Engineer: The target is a type II toxin-antitoxin system HicA family toxin from Desulfosarcina.

Target sequence: MLSTKWFSPTVKPVRRCRSETLSSSNCPLRSSMSVKRRDLVRYMEQHDFYLLREGANHAIYTNGTKIIPVKRHRQFDRITANELCKQAGIKPKF

Starting nanobody, numbered sequentially along the chain: QVQLQESGGGLVQAGGSLRLSCAASGNISSIKIMGWYRQAPGKEREFVAAITKNGETVYADSVKGRFTISRDNAKNTVYLQMNSLKPEDTAVYYCASFRPKYWGQGTQVTVSS

In silico complex, binder last:
Amino acid sequence: MLSTKWFSPTVKPVRRCRSETLSSSNCPLRSSMSVKRRDLVRYMEQHDFYLLREGANHAIYTNGTKIIPVKRHRQFDRITANELCKQAGIKPKF
Amino acid sequence: QVQLQESGGGLVQAGGSLRLSCAASGNISSIKIMGWYRQAPGKEREFVAAITKNGETVYADSVKGRFTISRDNAKNTVYLQMNSLKPEDTAVYYCASFRPKYWGQGTQVTVSS
């Protein structure tokens, strides 16, 4: 089990992971910096967002009062994912 | 039950403008999003624009910058201002709600060259 006990922001965005994260030593730090699209969308759906429509470059999600364009990437960096949460009015947790 | 009634369609020359209206009536308290779809002959119905109760909007790329959706909550009416019309905008335009989904009867827009 790996976890970060300190920050290393000056090294490319890397931090040590913790337990129950199986796998090798410190190599997964870059993967913990990205958020899979399905996890972001699932979190949004847990907060009453649903797909309004598909577009060429993005999908449009809404909860009836906010409209959130989500790019059609398979993954997002954590900063982008958390900014989308803030735009949606839900707690950033990535 | 909800009724959606479109009006404002017609014949217009390319480069011209039209304004469509959609009045909602009936049990409309649950409707948060309204908008427009269109269907050209021989094609599938496609999304045009939508607006939320608080005025947030989204447009199809093909109409962005030319069409403007707006809403009068006091009248339960949604408008589509269509500017710089092109022959490819020729279609039946349908008013819609989204959740729950309701459709209007459609209004014909014909843009001649």

Analyst: Every structure and binding effect here is inferred by computation rather than observed.

Engineer: The starting nanobody is our template, the design to beat. Its Y59, in CDR2, has no steady contact with the target. What does Y59->Q do?

Analyst: Affinity is expected to stay about the same. Glutamine finds no lasting partner either, so the template stands.

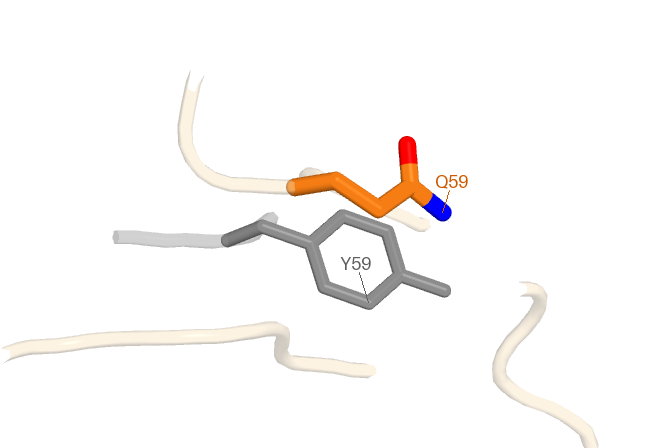
Y59->Q, with no target residue near enough to draw; close-ups show the old side chain in gray, the new in orange and target residues in blue. Only one of the repeated predictions is pictured each time, with dashes for its possible hydrogen bonds; the text follows the consensus of the predictions, so the two can differ.

Engineer: Also in CDR2, N54 rests against the target's loop residue T65. What about N54->M?

Analyst: That replacement is computed to be neutral and is not kept. Methionine still meets T65, which suggests this contact does not need asparagine's amide.

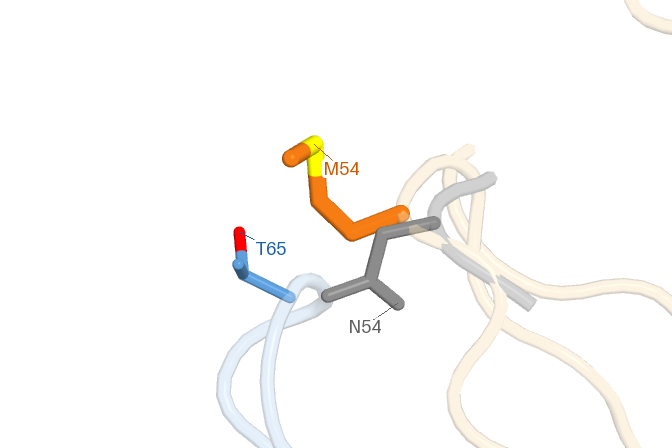
N54->M beside target T65.

Engineer: In CDR1, K32 lies against the target's G64. How does K32->S fare?

Analyst: It is predicted to leave binding essentially unchanged, so lysine stays. Serine also reaches G64, apparently without needing length or positive charge.

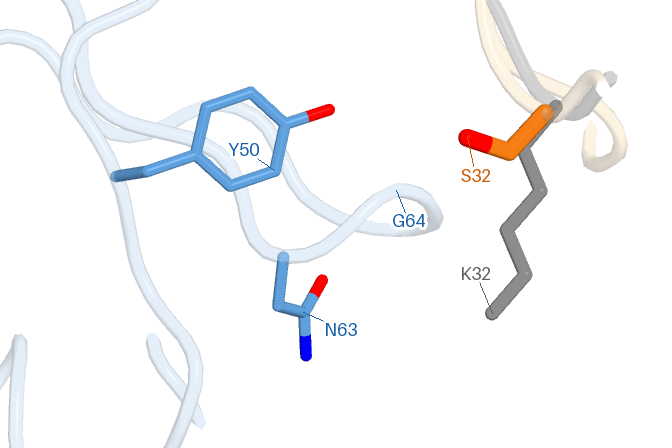
K32->S with target Y50, N63 and G64.

Engineer: Back at the nanobody's N54, next to target T65, what happens with N54->L?

Analyst: It is expected to neither help nor hurt, and we keep asparagine. Leucine is similar in size and holds the T65 contact, but its nonpolar surface seems to add nothing.

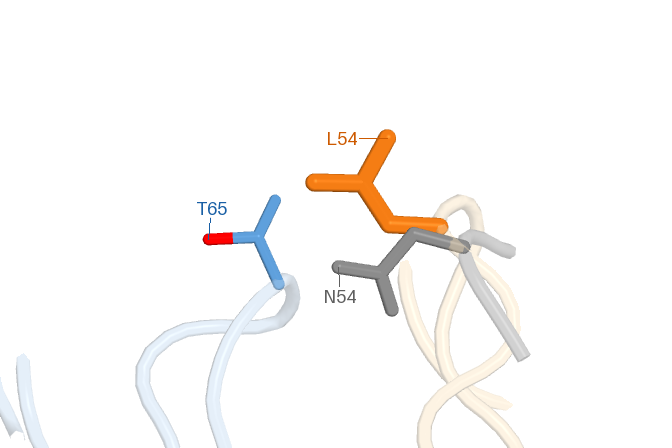
N54->L beside target T65.

Engineer: And Y59->H, where the nanobody's tyrosine has no stable partner?

Analyst: Predicted binding hardly moves, and the template is unchanged. The smaller ring also makes no steady contact with the target.

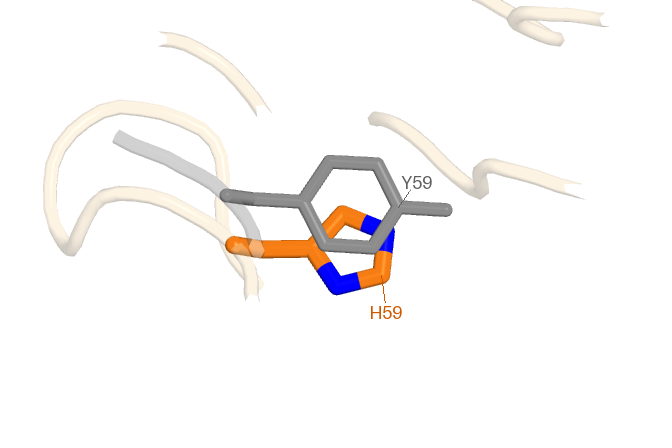
Y59->H, with no target residue close enough to show.

Engineer: What if N54->S shortens the side chain touching target T65?

Analyst: The computed effect is neutral, so it is not adopted. Serine forms a hydrogen bond to the backbone of T65, a reminder that a new bond need not bring a net gain.

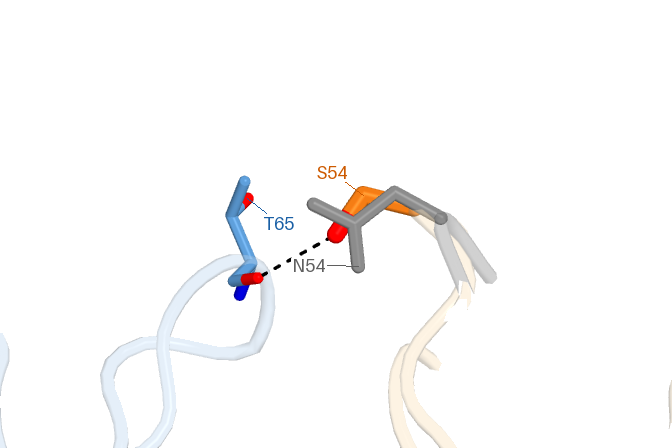
N54->S beside target T65.

Engineer: Y59->I puts a branched, nonpolar residue in place of that unengaged tyrosine. What follows?

Analyst: No real change in affinity is expected, and tyrosine remains. Like glutamine and histidine, isoleucine finds no consistent contact, which probably explains this position's tolerance.

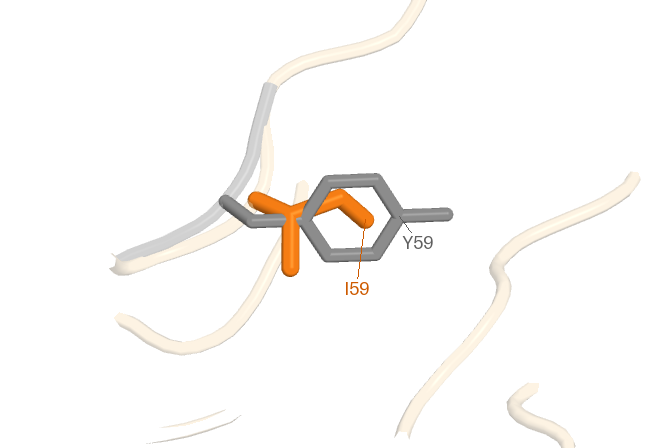
Y59->I, with no target residue within drawing range.

Engineer: K53, in CDR2, only grazes the target's G64. What does K53->I do?

Analyst: It is predicted to boost binding, and this candidate becomes the template. Isoleucine brushes G64 and T65, too lightly to explain the gain. Its branched side chain may steady CDR2, or losing a positive charge may help near a target rich in lysine and arginine.

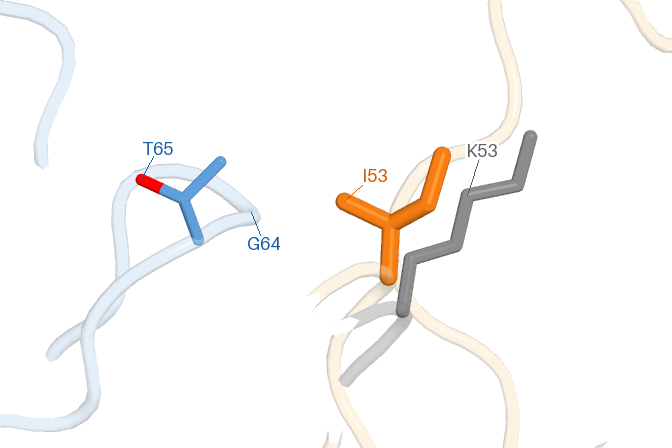
K53->I with target G64 and T65.

Engineer: In CDR3, R99 leans on Y50, in a target strand. How does R99->G compare with the new template?

Analyst: It is expected to reduce affinity sharply and is dropped. The prediction no longer settles on a reliable binding arrangement. Glycine has no side chain to lay against Y50, and it may also loosen CDR3.

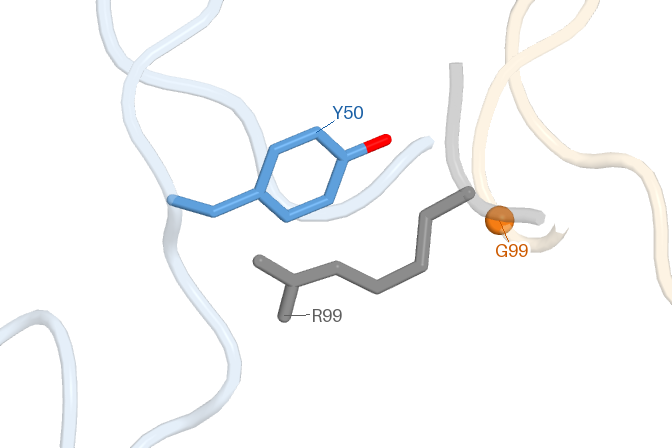
R99->G, overlaid on the earlier design's pose, with target Y50.

Engineer: V58, in CDR2, sits against the target's strand residues I60 and I67. What about V58->W?

Analyst: That is computed to be strongly unfavorable, so valine stays. The nanobody cannot be placed with confidence. Tryptophan is plausibly too bulky here, even though its neighbors are hydrophobic.

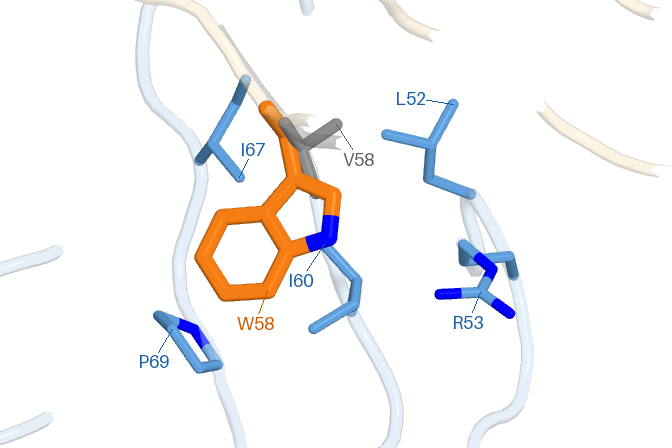
V58->W with target L52, R53, I60, I67 and P69.

Engineer: The nanobody's T52, in CDR2, nestles against target G64, T65 and I67. What comes of T52->I?

Analyst: It is expected to hurt and is set aside. The bound position becomes uncertain, so the reason is tentative. Isoleucine removes a hydroxyl and adds bulk where threonine may fit closely against the target's loop.

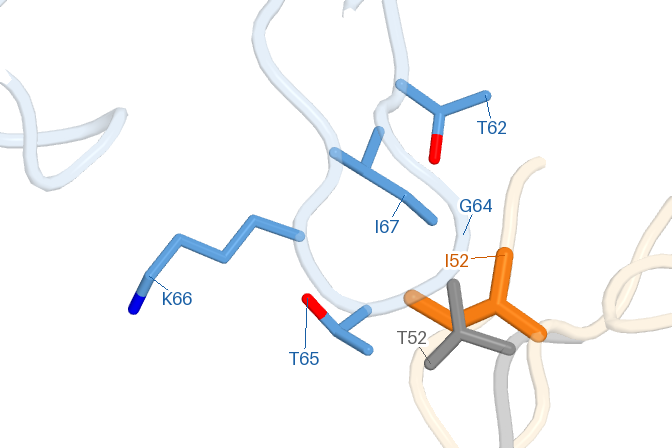
T52->I with target T62, G64, T65, K66 and I67.

Engineer: What does N54->Y do to the asparagine's contact with target T65?

Analyst: The replacement is predicted to diminish binding, and the template holds. Tyrosine still touches T65, but the nanobody's T52 loses its contact with target G64. Since methionine, leucine and serine are tolerated on the starting template, the large ring may be nudging CDR2 out of place.

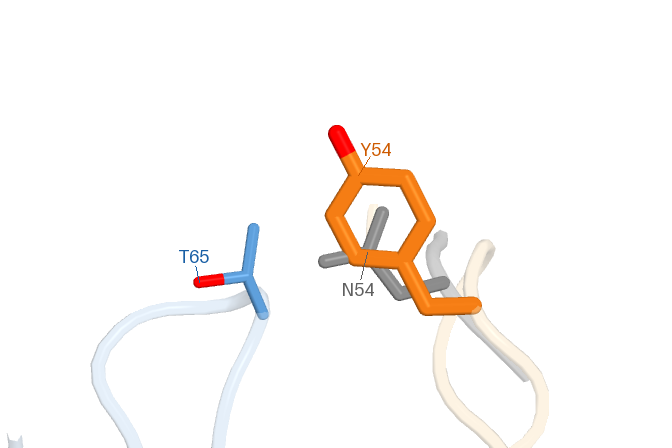
N54->Y beside target T65.

Engineer: In the template, I33 of CDR1 presses against the target's strand residues L52 and T62. How does I33->V turn out?

Analyst: It is expected to enhance affinity, so the template now carries V33 along with I53. Valine touches G64 instead of L52 and T62. Being one carbon smaller may let the nanobody settle better against the loop, though the contacts alone do not establish that.

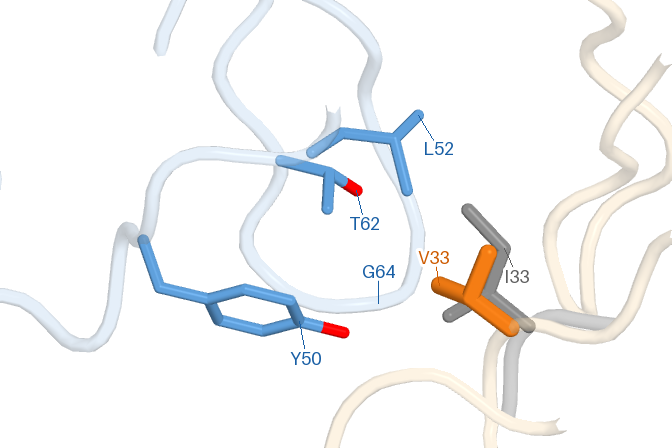
I33->V with target Y50, L52, T62 and G64.

Engineer: With the nanobody's V33 now against target G64, what does V33->T give?

Analyst: It is computed to be highly unfavorable, and valine is retained. Threonine touches L52 and hydrogen-bonds to T62 on the target, but leaves G64. It is about valine's size, so polarity is the likely problem: that bond may not repay the cost of taking a hydroxyl out of water.

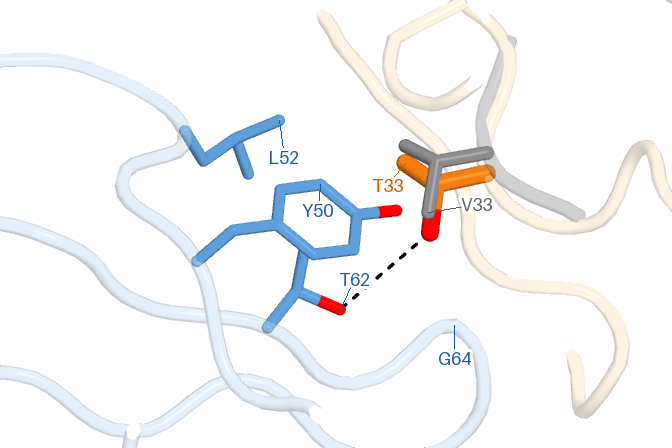
V33->T with target Y50, L52, T62 and G64.

Engineer: Next door, K32 still meets target G64. What about K32->R?

Analyst: Binding is predicted to be much the same, so lysine remains. Arginine keeps the G64 contact, as serine does, suggesting that this site asks little of its side chain.

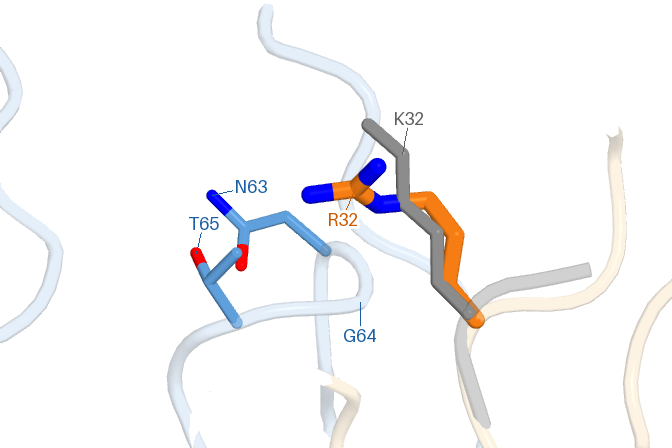
K32->R with target N63, G64 and T65.

Engineer: In the current template, R99 lies against target Y50 and also hydrogen-bonds to the backbone of target D48. What does R99->S do?

Analyst: It is expected to reduce affinity and is not carried forward. Serine still touches Y50 but loses the D48 bond. Together with the glycine result, this suggests that arginine's long reach matters, both for covering the ring and for reaching the backbone.

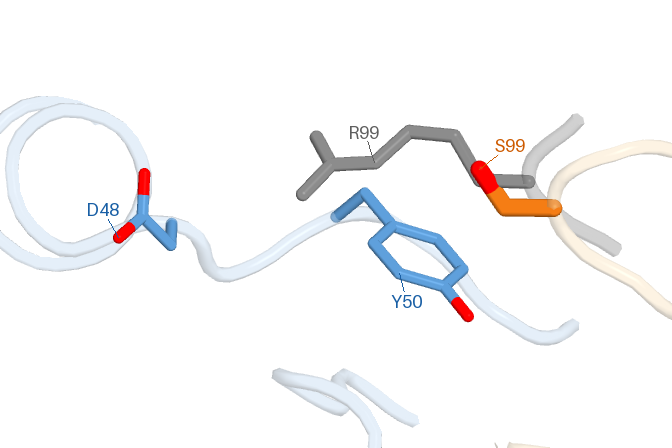
R99->S with target D48 and Y50.

Engineer: The template's V58 at this point contacts target I67. How does V58->D fare?

Analyst: It is expected to help, and this candidate becomes the template. Aspartate forms a salt bridge with target R53 while touching I60 and I67. The backbone of the nanobody's Y59 also gains a hydrogen bond to R53. Unlike tryptophan, aspartate is compact, and it offers a complementary charge, which probably accounts for the gain.

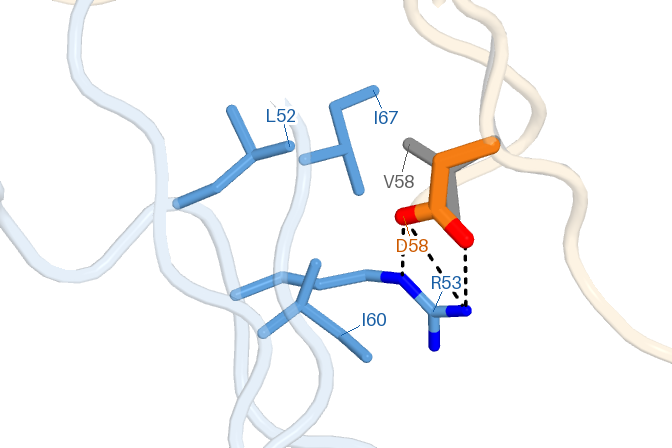
V58->D with target L52, R53, I60 and I67.

Engineer: Which design comes out best overall?

Analyst: The one combining K53->I, I33->V and V58->D. It is predicted to bind far better than the starting nanobody, with a confidently modelled interface.

Final sequence: QVQLQESGGGLVQAGGSLRLSCAASGNISSIKVMGWYRQAPGKEREFVAAITINGETDYADSVKGRFTISRDNAKNTVYLQMNSLKPEDTAVYYCASFRPKYWGQGTQVTVSS

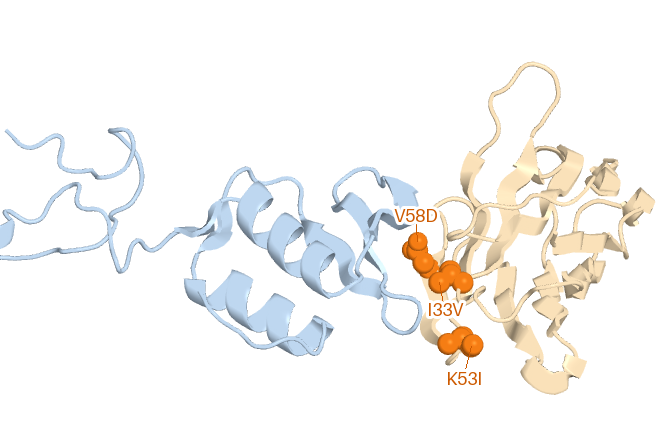
The final complex, with the target in pale blue, the nanobody in pale orange and side chains that differ from the start as orange spheres.

Engineer: So what does this target want from a binder?

Analyst: The predictions favor an interface carried largely by CDR2, running along the target from G64 to I67. The nanobody's T52 fits against G64, T65 and I67 and hydrogen-bonds to the T65 backbone, as does N54. I53, preferred over lysine, makes a backbone-to-backbone hydrogen bond with G64. E56 lies against K66 and I67 and bonds to the I67 backbone. At position 58, a compact acidic residue is favored, pairing with target R53.

Outside CDR2, the predictions favor a small nonpolar valine at 33, facing target G64, and a long arginine at 99, against target Y50. The nanobody's F47 touches target R53, and its A50 and F98 touch target L52, but these residues and E56 are untested by replacement. Positions 32 and 59 tolerate every side chain tried, and 54 accepts small or medium ones.

The predictions argue against large aromatics at 54 and 58, isoleucine at 52, polar threonine at 33 and short residues at 99.